# A minibinder against a bacterial YlxP-like protein

The methionine that begins the chain of this bacterial YlxP-like protein offered a binder a flexible, oily side chain at the edge of a largely hydrophobic face of β-strands. The starting design, a 63-residue minibinder, laid two helices across this site. All structures and binding outcomes described here came from computation, not measurement.

Target sequence: MIVGIANIKLKFFTPHSLKEKRQIVKSLISKIMQHNVSVAEVGENDKWQLCELGIAAVGSDKKIVDSTFNSILKQIEQDGRAEIIDINIEIL

Starting binder sequence: MSLLKKFLLLLVKTYFAIPKKKKKKFKEIVEEFVEEFEEVESEEDLKELVEKFGEKMEKLAKQ

Predicted structure:
Amino acid sequence: MIVGIANIKLKFFTPHSLKEKRQIVKSLISKIMQHNVSVAEVGENDKWQLCELGIAAVGSDKKIVDSTFNSILKQIEQDGRAEIIDINIEIL
Amino acid sequence: MSLLKKFLLLLVKTYFAIPKKKKKKFKEIVEEFVEEFEEVESEEDLKELVEKFGEKMEKLAKQ
Repeated sequence: MIVGIANIKLKFFTPHSLKEKRQIVKSLISKIMQHNVSVAEVGENDKWQLCELGIAAVGSDKKIVDSTFNSILKQIEQDGRAEIIDINIEIL
Repeated sequence: MSLLKKFLLLLVKTYFAIPKKKKKKFKEIVEEFVEEFEEVESEEDLKELVEKFGEKMEKLAKQ
């Protein structure tokens, strides 16, 4: 079993309040959770335009874990409501 | 939520809550979980392992 962690920093241009940002973040998290992962907000909770996500995944090998994270990144990009401004991936 | 997802949720929340100096101990605890997971034979074994992991992570965060 291989365990990986991703730290993804997002920027939003459309929300005008914390409530609007939280609705977008909740929607993104719901989509990300369709993968076999766990996801949490890990920073930037008090800012309208920013979100920091932590994601943990498991797989039989490193290639599967990397593929899971890459699929999530593509999903966020295709959703279009957030810009990915930083990515850090670590295999534990 | 599945027991493996509970493990992953505890893992991600702890990793981002602790300072860099605690990350070595964090990785040791994760490695112990991964090794013990190979010996899990039932859902009850997995539940006990996840509970043990949660206790170790809580202690790590409080140190």

Each mutant was made from the current lead, initially the starting design, and compared with it. All substitutions were in the binder.

## Helix 1 and the strand face

The first mutant was Leu8Val/Lys13Gln. In helix 1, Leu8 had rested against target Val37, Ala56, Ala57 and Val58, and Lys13 against target Ala40. Predicted affinity stood far below that of the current lead. No reliable binding arrangement emerged. Valine is shorter than leucine and less comfortable in a helix, so it may have underfilled the patch, although Gln13 could share the blame.

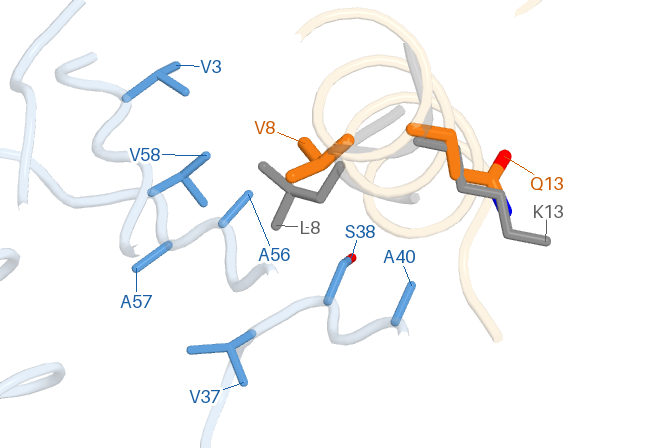
Leu8Val/Lys13Gln near target Val37, Ala40, Ala56 and Val58, with old side chains in gray, new ones in orange and target residues in blue. Here and below, any dashes link polar atoms that lie close in one sampled model; the description keeps to bonds found in a majority of the models.

Lys5Ser/Leu8Asn changed the same leucine along with Lys5, which had touched target Asn36 and formed a backbone hydrogen bond with target Ser38. The predicted effect was strongly unfavorable for binding, and the model could not place the binder with confidence. Burying a polar amide among hydrophobic residues was a plausible cost, though it could not be separated from the loss of the lysine.

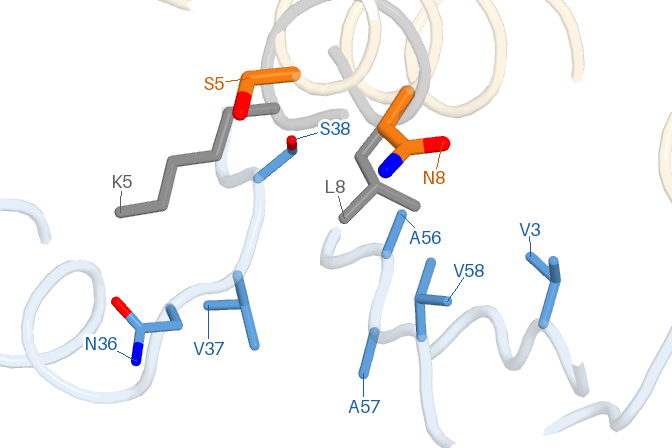
Lys5Ser/Leu8Asn beside target Asn36, Val37, Ser38 and Val58.

Leu8Ile/Phe16Glu paired an isomer of leucine with a replacement for Phe16, whose ring had covered target Ile5, Asn7, Val42 and Gly54. This binder was expected to bind far less avidly than the current lead. Its position on the target was again uncertain. Glutamate probably suited the mostly nonpolar patch poorly, and isoleucine's branching may have altered the fit at position 8.

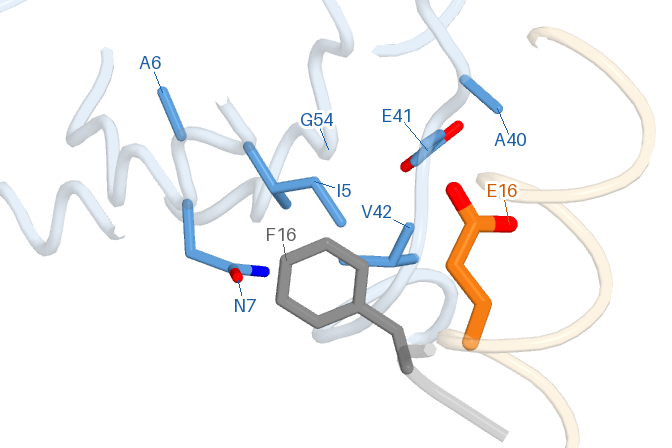
Phe16Glu with target Ile5, Asn7, Val42 and Gly54.

## The N-terminal methionine and the aromatic contacts

Val34Ala/Phe37Tyr altered two helix 2 residues that both lay against target Met1. Predicted affinity rose above that of the current lead, and the pair was carried forward. Both new residues still touched Met1, now joined by binder Leu4. Binder Val12 gained target Ala56 and binder Phe26 gained target Leu92, while binder Phe7 and Leu11 left target Val3, and Leu8 left target Ala57. The smaller alanine may have let the helices settle differently, but neither substitution was tested alone.

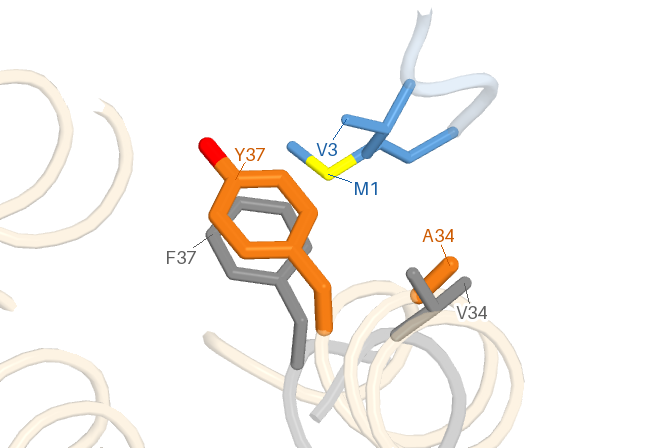
Val34Ala/Phe37Tyr next to target Met1 and Val3.

Phe16Met/Phe33Tyr changed the ring over target Ile5 and Val42 and another that touched target Met1. The computed effect on binding was strongly unfavorable. The model gave no dependable complex to inspect. Methionine lacks a flat aromatic face, and a hydroxyl at position 33 might have been awkward to bury; either could have contributed.

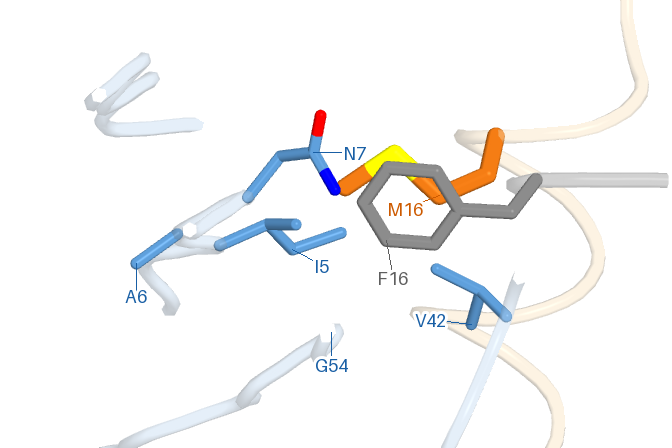
Phe16Met among target Ile5, Asn7, Val42 and Gly54.

Phe16Lys, made alone, replaced the ring spanning target Ile5, Asn7, Val42 and Gly54 with a charged chain. The mutant was predicted to bind less avidly than the current lead. Lysine kept Val42 and formed a salt bridge with target Glu52, but lost the other contacts. Binder Tyr15 traded its hydrogen bond to target Glu90 for simple contact, while binder Lys5 made the reverse trade at target Asn36. The salt bridge apparently did not repay the lost ring.

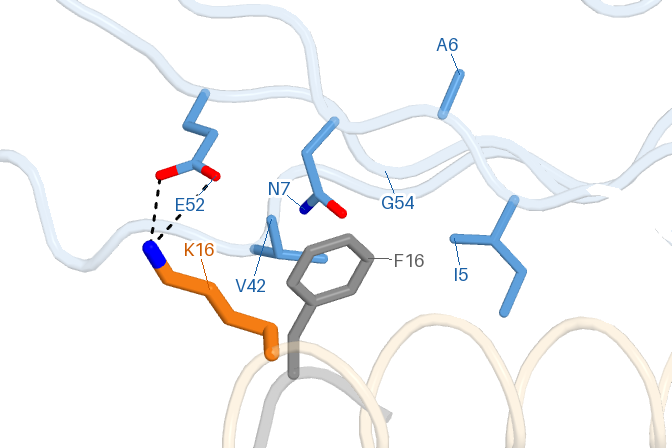
Phe16Lys with target Ile5, Asn7, Val42 and Glu52.

Glu31Arg/Tyr37Ile reversed the charge of a helix 2 residue with no steady target contact and replaced the tyrosine lying on target Met1. Modelled affinity fell below that of the current lead. Arg31 only grazed target Leu92. Ile37 still met Met1, but binder Leu4 no longer did. An aromatic ring may cradle methionine better than isoleucine can, though the arginine's share was unknown.

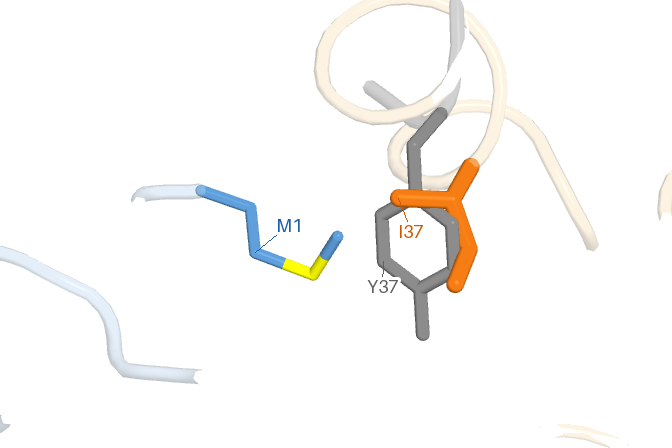
Tyr37Ile beside target Met1.

Ala34Tyr put a large ring where a methyl group had touched target Met1. It was predicted to be strongly unfavorable for binding. Yet Tyr34 contacted target Met1, Ile2, Val3 and Leu92 and hydrogen-bonded to the backbones of the last two. Binder Leu8 gained target Val3, while binder Val30 lost it and binder Glu38 lost its hydrogen bond to the Met1 backbone. The ring probably wedged helix 2 out of place, costing more than its added contacts returned.

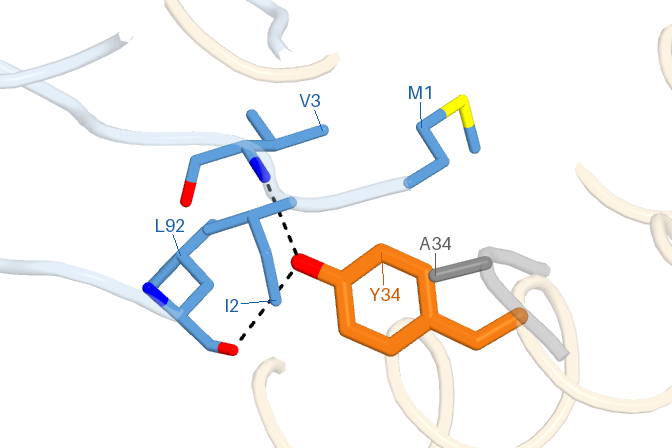
Ala34Tyr among target Met1, Ile2, Val3 and Leu92.

## The target's two termini and the middle of the sheet

Lys27Phe/Tyr37Lys replaced helix 2 residues touching opposite ends of the target chain, Leu92 and Met1 respectively. The binder was expected to bind far less avidly than the current lead. No trustworthy placement was found. Removing a positive charge near target Glu90 and the chain's terminal carboxylate could have hurt, as could removing the ring from Met1.

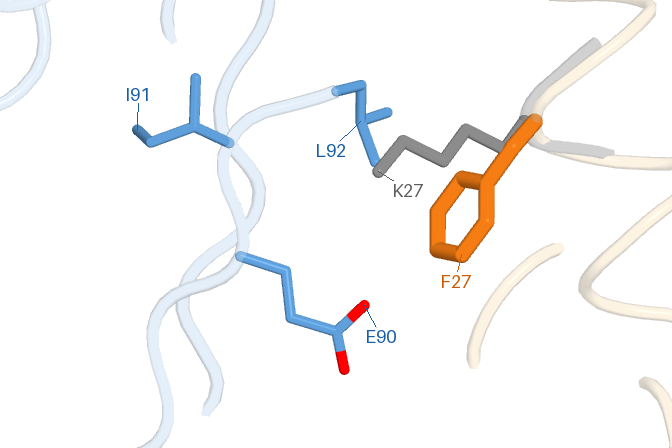
Lys27Phe near target Glu90, Ile91 and Leu92.

In Leu9Lys/Val30Leu, the original leucine had touched target Ser38, and the valine target Val3 and Leu92. Computed affinity lay far below that of the current lead. Lys9 only brushed target Ser38 and Val39, while Leu30 kept both partners. Binder Leu8 lost target Ala56, and binder Ala34 and Glu38 lost their contacts with target Met1. Extra bulk at position 30 may have lifted helix 2, although the lysine could also have mattered.

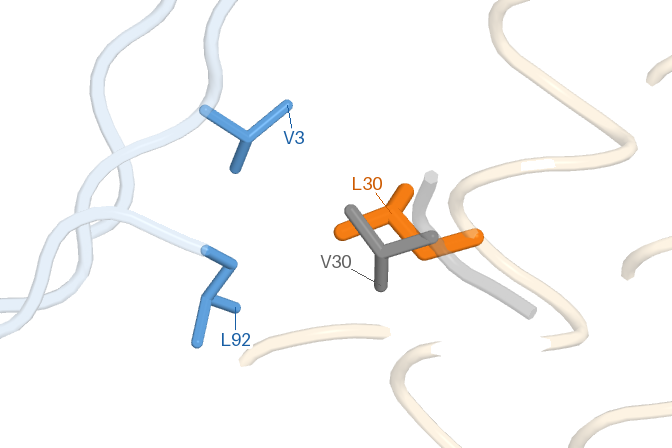
Val30Leu against target Val3 and Leu92.

Val12Ile added one carbon to a helix 1 residue sitting over target Gly54, Ile55 and Ala56. The predicted effect was favorable for binding, and this mutant became the current lead. Ile12 retained those contacts and extended to target Ser38 and Val39. Glycine and alanine leave a low spot on a sheet, and the longer side chain probably filled it more completely.

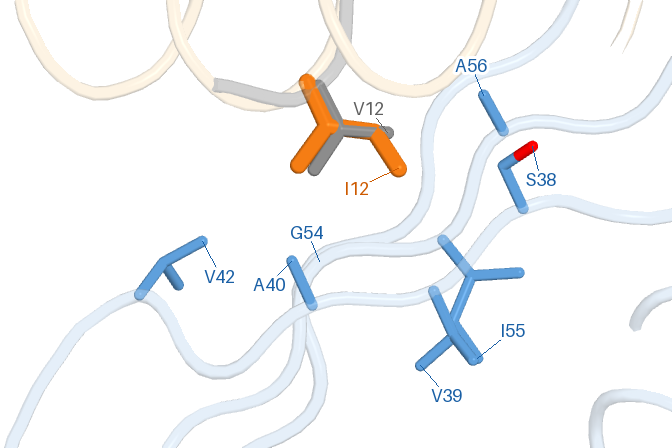
Val12Ile over target Ser38, Val39, Gly54, Ile55 and Ala56.

Phe16Tyr/Lys27Glu added a hydroxyl to the ring over target Ile5, Asn7, Val42 and Gly54, and reversed the charge of the lysine against target Leu92. Less avid binding than the current lead's was predicted. Tyr16 hydrogen-bonded to Asn7 and kept Val42, but lost Ile5 and Gly54. Glu27 sat close to the like-charged target Glu90. Both repulsion and a shifted ring were plausible causes.

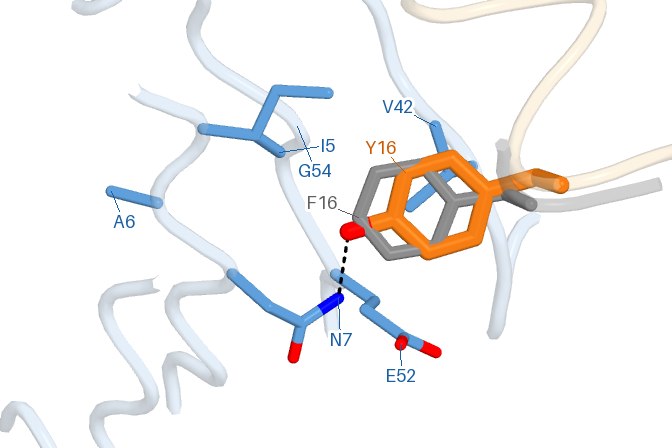
Phe16Tyr with target Ile5, Asn7, Val42 and Gly54.

## The binder's scaffold and the interface rim

Phe53Tyr lay in helix 3, where the phenylalanine had made no steady target contact. Predicted affinity stood about level with that of the current lead, which was retained. Tyr53 also stayed clear of the target, probably explaining the lack of effect. A salt bridge appeared between binder Lys27 and target Glu90 without evident benefit.

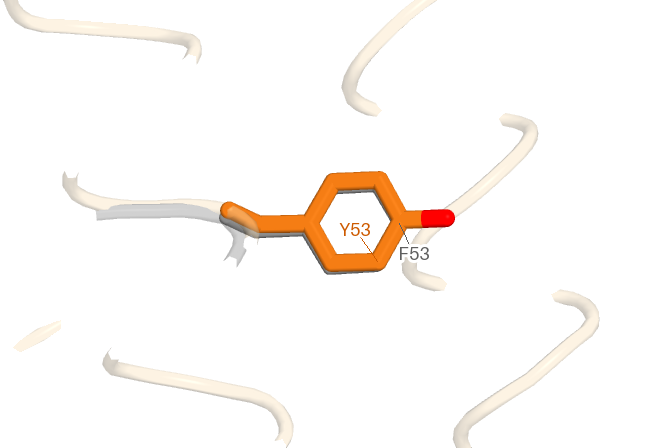
Phe53Tyr, with no target residue close enough to be drawn.

Phe26Leu/Glu31Gln shrank a helix 2 residue touching target Ile5 and Leu92, and neutralized a glutamate that had skimmed Leu92. The pair was computed to favor binding and was carried forward. Leu26 made no steady target contact, but Gln31 and binder Leu11 now rested against Leu92. Removing negative charge near the target's acidic end may have helped, or the smaller leucine may have let its neighbors close in.

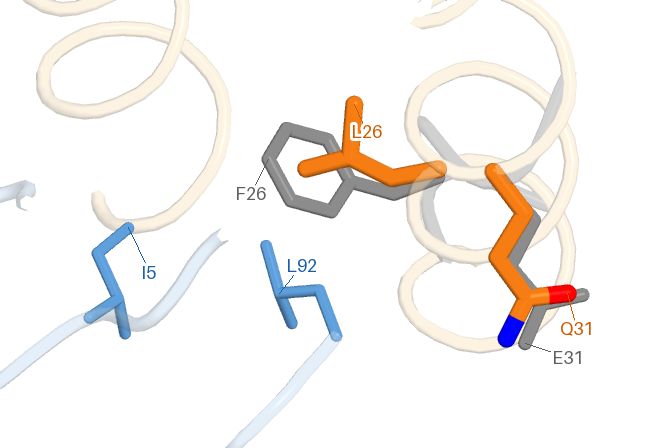
Phe26Leu/Glu31Gln near target Ile5 and Leu92.

Leu9Ile/Gln31Met changed a leucine by then only in glancing contact with target Ser38, Val39 and Ala40, and the glutamine on target Leu92. The mutant was expected to bind less avidly than the current lead. Ile9 lay against Ser38, but Met31 made no steady contact and binder Lys5 lost target Asn36. These losses at the rim may have been responsible, though neither substitution was isolated.

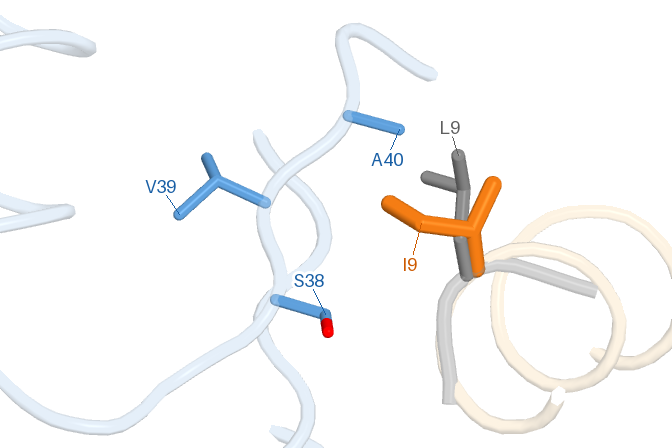
Leu9Ile beside target Ser38, Val39 and Ala40.

Lys27His/Glu38Tyr replaced two helix 2 residues that hydrogen-bonded to target backbone, at Ile91 and Met1 respectively; the lysine also touched target Leu92. Modelled affinity came out below that of the current lead. Tyr38 preserved the Met1 bond, whereas His27 kept Leu92 but lost the Ile91 bond. Binder Gln31 left Leu92, and binder Tyr15 gained contact with target Glu90. Histidine, shorter and mostly neutral, may have been a poor substitute for lysine, though Tyr38 could have contributed.

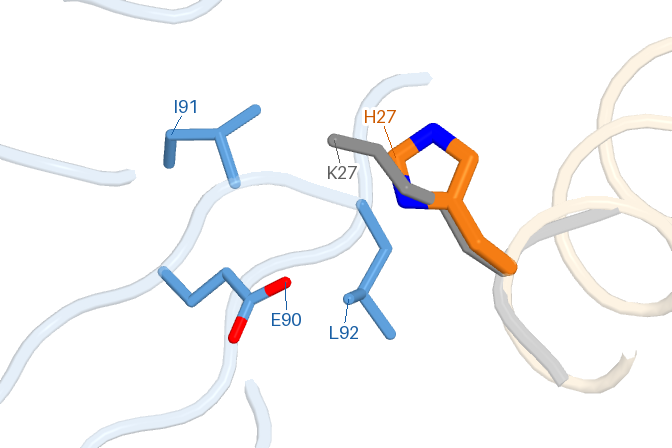
Lys27His near target Glu90, Ile91 and Leu92.

## The interface as a whole

The best design carried Val12Ile, Phe26Leu, Glu31Gln, Val34Ala and Phe37Tyr. It was predicted to bind far better than the starting design, with a confidently modelled interface.

Final binder sequence: MSLLKKFLLLLIKTYFAIPKKKKKKLKEIVQEFAEEYEEVESEEDLKELVEKFGEKMEKLAKQ

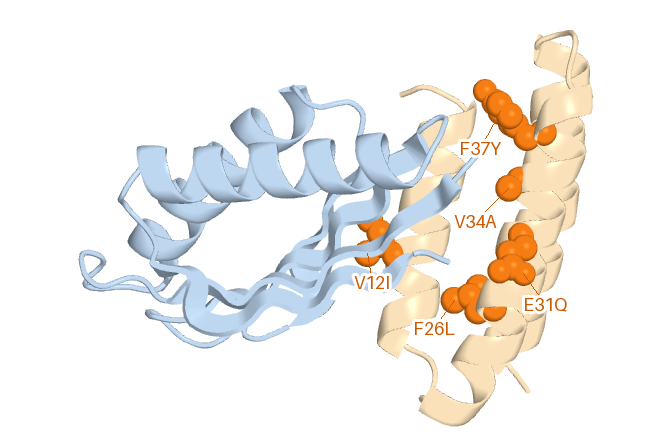
The final complex, with the target in pale blue, the binder in pale orange and the side chains that differ from the start as orange spheres.

The predictions favored hydrophobic side chains fitted to the strand face from helix 1: isoleucine at position 12 over target Gly54 to Ala56, and phenylalanine at 16 over target Ile5 and Val42. Leucine at 8, against target Ala56 and Val58, appeared worth keeping, although it was never changed alone. Binder Lys5 and Tyr15 supplied flanking hydrogen bonds to target Ser38 and Glu90.

On helix 2, the favored designs enclosed target Met1 with aromatic rings at 33 and 37 and a small alanine at 34, aided by binder Leu4 and by a hydrogen bond from Glu38 to the Met1 backbone. Around target Leu92 they used a long, positive lysine at 27, a compact valine at 30 and a neutral glutamine at 31, with Leu11 reaching across from helix 1. Most of these preferences rested on paired substitutions.

The clearest things to avoid were a bulky ring at binder position 34 and a charge in place of Phe16; negative charge near target Glu90 also looked unfavorable. In these predictions, new hydrogen bonds and salt bridges did not compensate for disturbing a close hydrophobic fit.